# Substitutions in a minibinder against an Alteromonadaceae response regulator

The target is a response regulator from Alteromonadaceae, or possibly one domain of it.

Target sequence: MIQKINILMVEDVEFTRDLLRSAIRSCIDDLELPLDPKFYHTSTGRNVLNNIQHNNIDLVYLDIDLPDTSGLEVLKKIKEKFNHVKVVMVSGENSSANVMDAIKNGTSGFIVKPFNSKRISDSLRNYLKAEPRKYQDEAELEVESSQEKNNDKT

Starting binder sequence: MSNLTAEEKFKQEARKMFEQLVEWVENGEIKMARKLLDIILEDDEYVEELLKWLEEKIEETKDKNSKKYKIYKKLLKIVKKYLERQSQ

The two are predicted to dock like this:
Amino acid sequence: MIQKINILMVEDVEFTRDLLRSAIRSCIDDLELPLDPKFYHTSTGRNVLNNIQHNNIDLVYLDIDLPDTSGLEVLKKIKEKFNHVKVVMVSGENSSANVMDAIKNGTSGFIVKPFNSKRISDSLRNYLKAEPRKYQDEAELEVESSQEKNNDKT
Amino acid sequence: MSNLTAEEKFKQEARKMFEQLVEWVENGEIKMARKLLDIILEDDEYVEELLKWLEEKIEETKDKNSKKYKIYKKLLKIVKKYLERQSQ
Repeated sequence: MIQKINILMVEDVEFTRDLLRSAIRSCIDDLELPLDPKFYHTSTGRNVLNNIQHNNIDLVYLDIDLPDTSGLEVLKKIKEKFNHVKVVMVSGENSSANVMDAIKNGTSGFIVKPFNSKRISDSLRNYLKAEPRKYQDEAELEVESSQEKNNDKT
Repeated sequence: MSNLTAEEKFKQEARKMFEQLVEWVENGEIKMARKLLDIILEDDEYVEELLKWLEEKIEETKDKNSKKYKIYKKLLKIVKKYLERQSQ
């Protein structure tokens, strides 16, 4: 019951791409995740949409700092055209503004370099929808400003 | 924004995220708030800082009926529950 997953790495530095690929493979192996990855890469934002379409990409690791554009702009375009594709943003700096902007634009996650095995494993588990719960559900976050009436009994 | 140490910069950025988290919850943007909380909980230093920040906010909030006060209390409960699951 191994799922094939097509992963696109959008990163202009080859060494960083190699580190990311190795970290993903290590997480899959160490956690025995039922994933069979195939890796693709591109160094620029302008090739991302074509790559997604032609290689049936399931998951994108997208660097914010690309040579031709911002990865945040690319994220917007991916979610507009391929809403089903999961995107994890990758950043060299811990910027609250970038995190919040990525969330507003539909990112699935946000990883700060150097790569953290926990965040990479969490992104893969989120893709598998086997993510361990960090809290129960959205109701735990809501302020109880309205009472939910008894609808039906179970 | 001048000669902040790395620790001071971390705290400043973390607290910006905490303010945004509360604002999104307050405004009913629960899906975004959930994503932000997930990111915060993945980093032990953020979790530590969030606990301190929430306790400060609860202590300094005089209106115990305010929407923000209720949010602080609920977030504190969530974070403590998360930490209990991380420890055996």

All structures and effects described here come from computation, and none has been measured by experiment.

## Binder helices 1 and 2 near the target's Ile103 and Tyr135

The first variant puts methionine in place of the binder's Trp24 and tyrosine in place of Arg34, and it ranks far worse than the starting design. Trp24, in helix 1, lies across the target's Met100, Ile103 and Lys104, whereas methionine reaches only Met100. In helix 2, Tyr34 escapes a like charge at target Arg133 and gives up hydrogen bonds to Tyr135 for others to the backbone of Asp137 and Leu141. The reduced coverage at position 24 is a plausible cause, but this variant cannot separate the two substitutions.

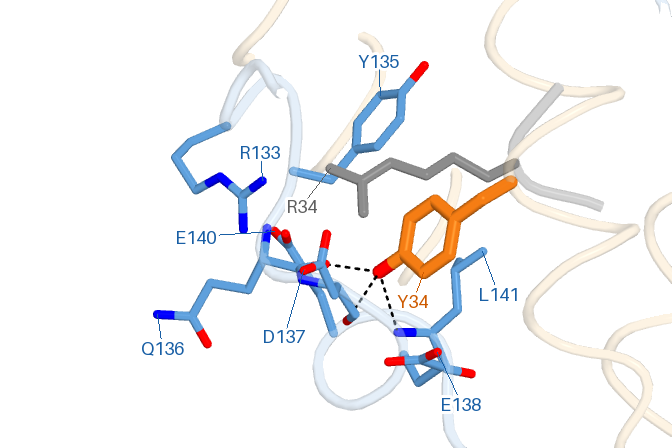
Tyrosine in place of binder Arg34 near target Arg133, Tyr135, Glu138 and Leu141, with the old side chain gray, the new one orange and the target's residues blue. The close-ups each come from a single predicted structure, whose polar contacts are dashed; the text counts only contacts that most of the models share.

Lysine in place of Met32, in binder helix 2, is disfavored by the calculation. Methionine rests against the target's Ile103 and Lys104, while lysine keeps only Ile103. A positive charge probably suits this partly nonpolar site poorly, particularly beside another lysine.

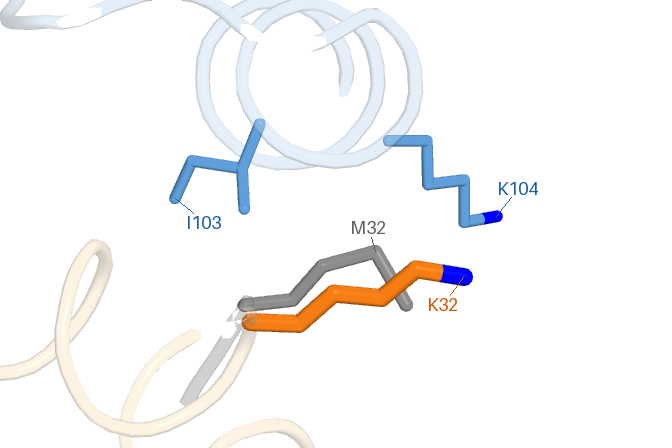
Lysine in place of binder Met32, with target Ile103 and Lys104.

With glutamine in place of Leu36 and tryptophan in place of Leu41, both in helix 2, the binder comes out far behind in the prediction. Leu36 originally sits against target Ile103, and Leu41 only grazes Lys134 and Tyr135. The variant cannot be placed reliably on the target, so its contacts are unknown. A polar group at a hydrophobic contact, the added bulk, or both may be responsible.

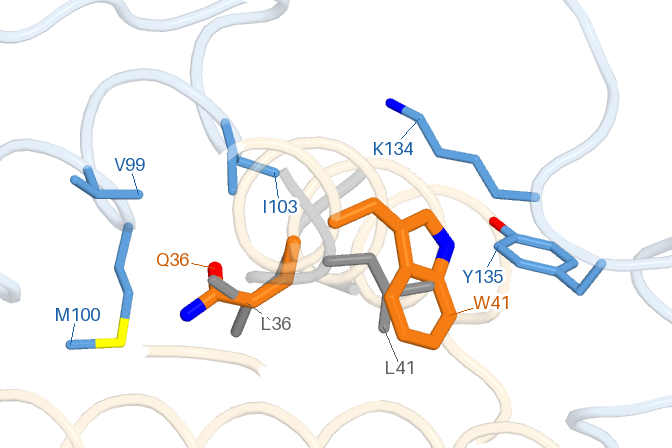
Glutamine and tryptophan in place of binder Leu36 and Leu41, laid onto the earlier design's pose near target Val99, Ile103, Lys134 and Tyr135.

Alanine in place of Glu26, in binder helix 1, is predicted to be neutral. Neither side chain makes a consistent contact with the target, which fits the lack of effect. The starting design remains the best design so far.

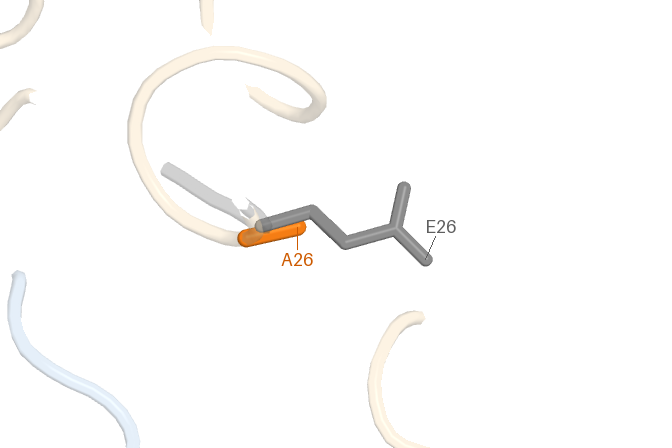
Alanine in place of binder Glu26, with no target residue close enough to be drawn.

Lysine in place of Leu37, in helix 2, leaves the ranking about the same and is not kept. The leucine's contact with target Tyr135 disappears, as do the hydrogen bonds from binder Arg34 to that tyrosine, while binder Glu42 gains one to target Asn126. The Tyr135 contacts therefore appear dispensable or easily offset.

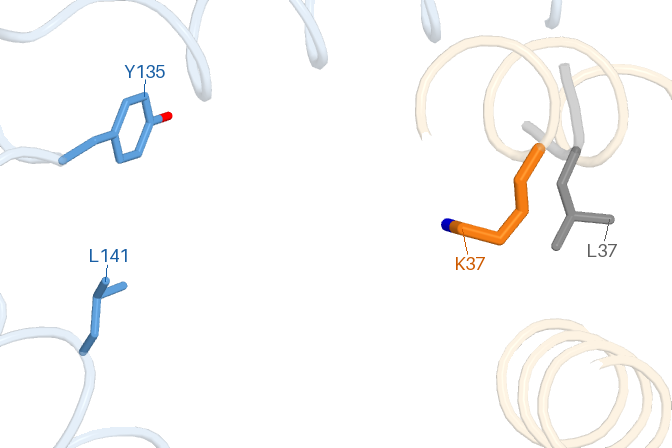
Lysine in place of binder Leu37, with target Tyr135 and Leu141.

A variant with glutamine in place of Met32 and isoleucine in place of Leu36 is far inferior by the score. Both new residues still touch target Ile103, but Gln32, like lysine before it, loses Lys104. Isoleucine branches close to the backbone and may also fit helix 2 less well than leucine. The share due to each substitution is unresolved.

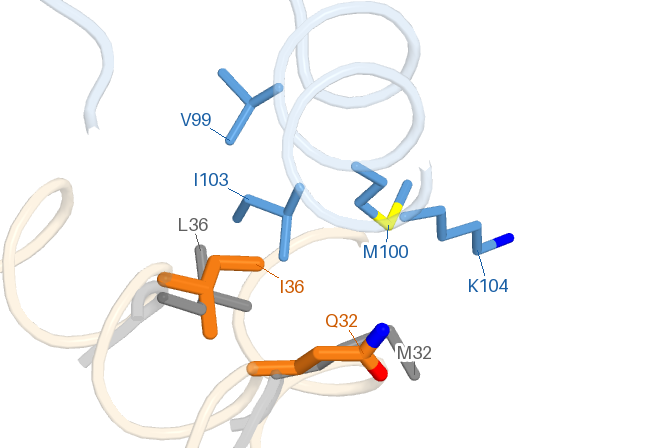
Glutamine and isoleucine in place of binder Met32 and Leu36, with target Val99, Met100, Ile103 and Lys104.

## Binder helix 2 and the adjoining helix 3

Isoleucine in place of Lys35, together with glycine in place of Tyr46, is favored by the calculation. Lys35, in helix 2, touches target Ile103 and hydrogen-bonds to the backbone of Thr107, and isoleucine retains only the Ile103 contact. In helix 3, glycine gives up the tyrosine's hydrogen bond to target Asn94. A nonpolar partner may suit Ile103 better than a charged one, but the contacts do not establish this, and neither substitution can take the credit alone. Both are carried forward in what is now the best design so far.

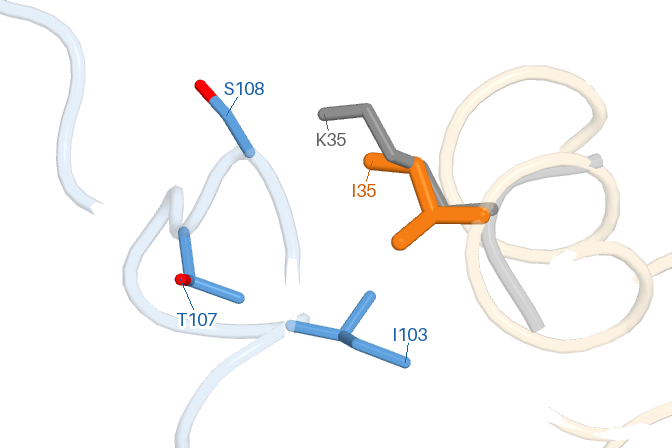
Isoleucine in place of binder Lys35, with target Ile103, Thr107 and Ser108.

Valine in place of Ile30, in helix 2, ranks about level with that design and is not adopted. It preserves the contacts with target Leu141 and Glu142 and adds Glu138. The slightly smaller branched side chain seems to serve equally well.

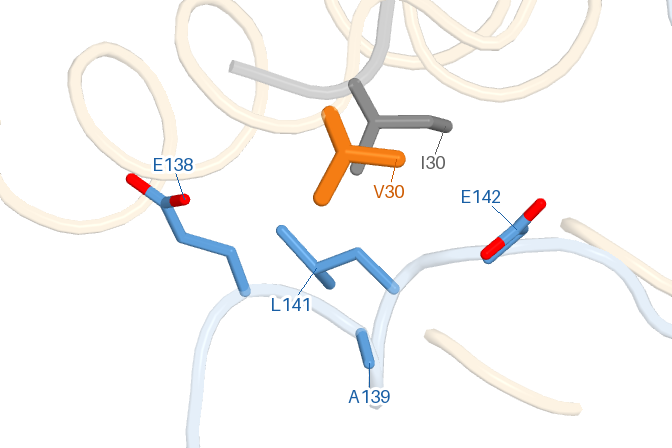
Valine in place of binder Ile30, with target Glu138, Ala139, Leu141 and Glu142.

The prediction is essentially unchanged by valine in place of Ile35 combined with lysine in place of Leu37, and neither is retained. Although the binder shifts on the target, Val35 still meets Ile103, suggesting that either branched residue can fill this role. Leu37 by now only brushes target Leu141, so little is lost when lysine makes no lasting contact.

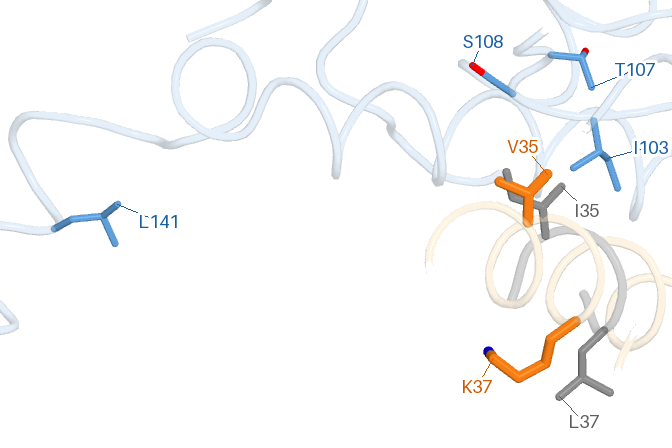
Valine and lysine in place of binder Ile35 and Leu37, with target Ile103, Thr107, Ser108 and Leu141.

Tryptophan in place of Leu37 is also predicted to be neutral and is left out. The large ring finds no stable partner on the target, the binder shifts, and its Glu13 stops packing against target Ser96. Similar results for leucine, lysine and tryptophan suggest that position 37 contributes little.

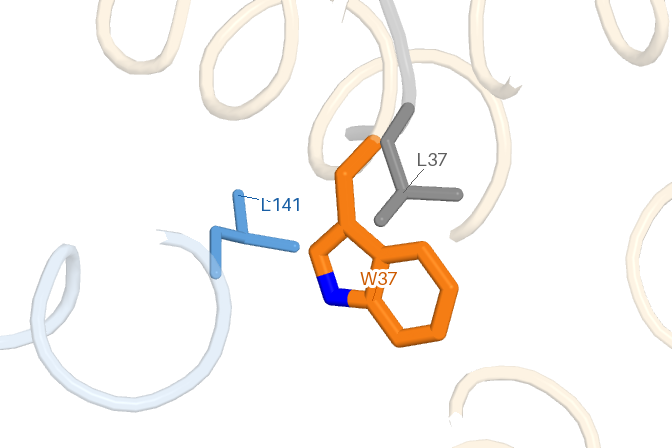
Tryptophan in place of binder Leu37, with target Leu141.

## The target's Ser96 to Lys104 helix and Phe110 strand

Methionine in place of Trp24, this time alone, ranks far worse than the best design so far. Again it keeps target Met100 and loses Ile103 and Lys104, and a new contact between binder Leu36 and Met100 does not compensate. The broad indole ring apparently spans a stretch of helix that a slender side chain cannot. This substitution could by itself account for the first variant's result, leaving the effect of Tyr34 unknown.

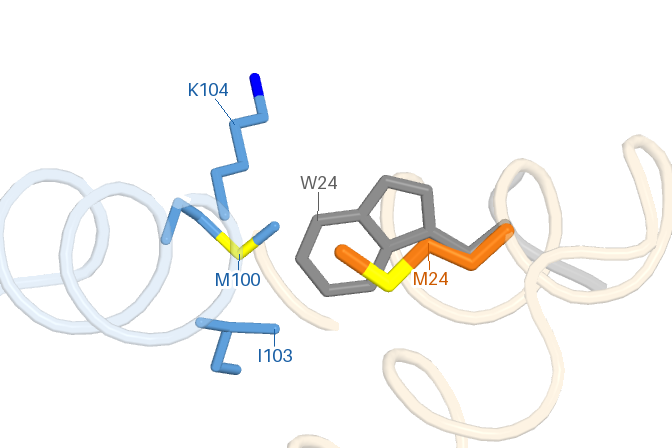
Methionine in place of binder Trp24, with target Met100, Ile103 and Lys104.

Glutamine in place of Glu42, in helix 2, comes out ahead in the prediction. In the preceding best design, Glu42 makes a backbone hydrogen bond with target Lys118 but holds its negative charge near Asp122. Glutamine instead hydrogen-bonds to the backbone of target Phe110 and lies against Arg119. The amide probably helps by removing the repulsion and supplying a hydrogen-bond donor at almost the same size. Gln42 joins Ile35 and Gly46 in the best design so far.

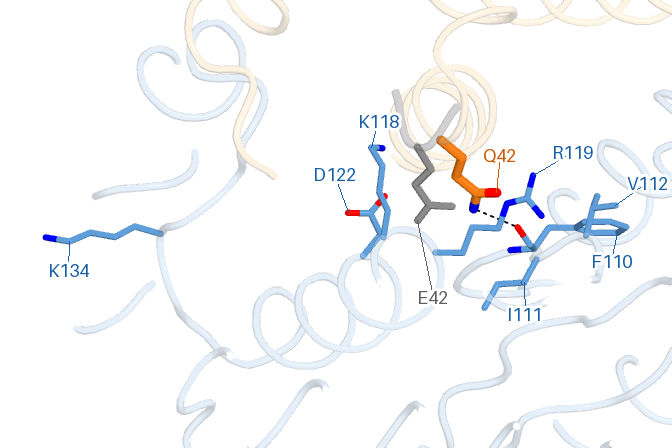
Glutamine in place of binder Glu42, with target Phe110, Lys118, Arg119 and Asp122 among the surrounding residues.

Valine in place of Met32 is predicted to be deleterious. It touches target Ile103 but not Lys104, and the binder shifts. Because valine is nonpolar, charge or polarity cannot be the whole explanation at this position. All three replacements lose Lys104, which suggests that methionine's combination of reach and nonpolar character matters.

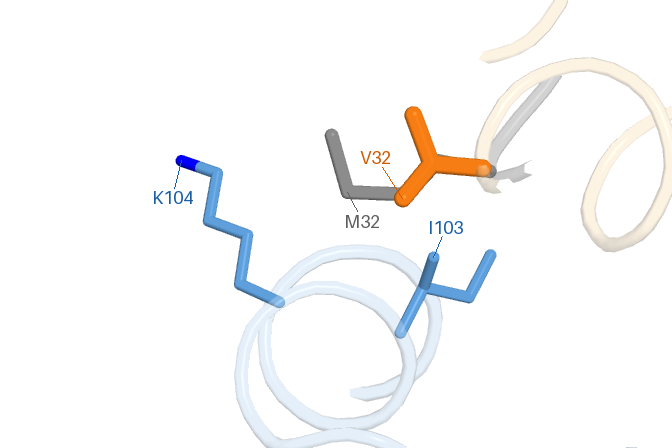
Valine in place of binder Met32, with target Ile103 and Lys104.

With glutamine in place of Ile39, in helix 2, the design ranks worse. Isoleucine nestles among the target's Val99, Ile103 and Phe110. Glutamine stays against Phe110 and hydrogen-bonds to its backbone, but loses the two aliphatic partners. The new bond apparently does not repay the lost hydrophobic packing, in contrast to position 42, where glutamine replaces a poorly placed charge.

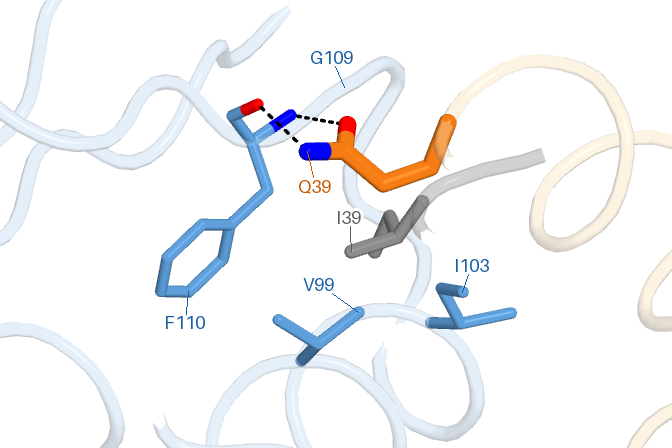
Glutamine in place of binder Ile39, with target Val99, Ile103, Gly109 and Phe110.

Histidine in place of Met17, in helix 1, is strongly disfavored by the calculation. Methionine contacts target Ser96 and Val99, whereas histidine reaches only Ser96, and binder Glu13 also loses its packing on that serine. The rigid, polar ring is probably a poor substitute for a flexible nonpolar chain beside Val99.

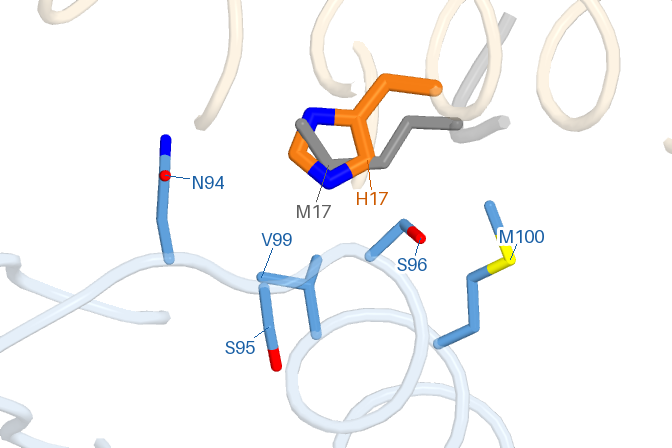
Histidine in place of binder Met17, with target Asn94, Ser96, Val99 and Met100.

## The interface as a whole

The best design overall has isoleucine in place of Lys35, glutamine in place of Glu42 and glycine in place of Tyr46. It ranks better than the starting design, and its interface is predicted with confidence.

Final binder sequence: MSNLTAEEKFKQEARKMFEQLVEWVENGEIKMARILLDIILQDDEGVEELLKWLEEKIEETKDKNSKKYKIYKKLLKIVKKYLERQSQ

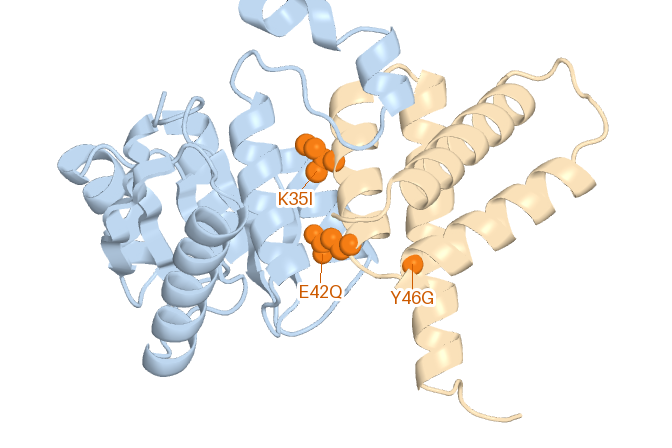
The whole final complex, with the target pale blue, the binder pale orange and the side chains that differ from the start as orange spheres.

The predictions favor a binder that covers the target's Val99, Met100, Ile103, Lys104 and Phe110 with closely fitting nonpolar side chains. That means a broad aromatic ring at binder position 24, long flexible methionines at 17 and 32, and a branched hydrophobic residue at 39. Isoleucine or valine at 35 and leucine at 36 complete the cover of Ile103, although these positions were changed only in pairs, as was position 46.

At the edge of this patch, the calculation prefers a neutral amide at position 42, able to bond to the target's Phe110 backbone without placing an acid beside Asp122. The final model also has hydrogen bonds from binder Glu13 to target Ser96 and from Tyr82 to Lys118. Salt bridges join binder Arg34, Asp43 and Lys74 to target Glu138, Arg119 and Glu144, respectively, but none of these polar contacts was tested in isolation.

Binder positions 26, 30 and 37 tolerate the substitutions tried and show no predicted gain from them. The changes to avoid, by these predictions, are those that reduce coverage of the target's Val99 to Lys104 surface or trade its nonpolar contacts for polar ones, even when a new hydrogen bond forms.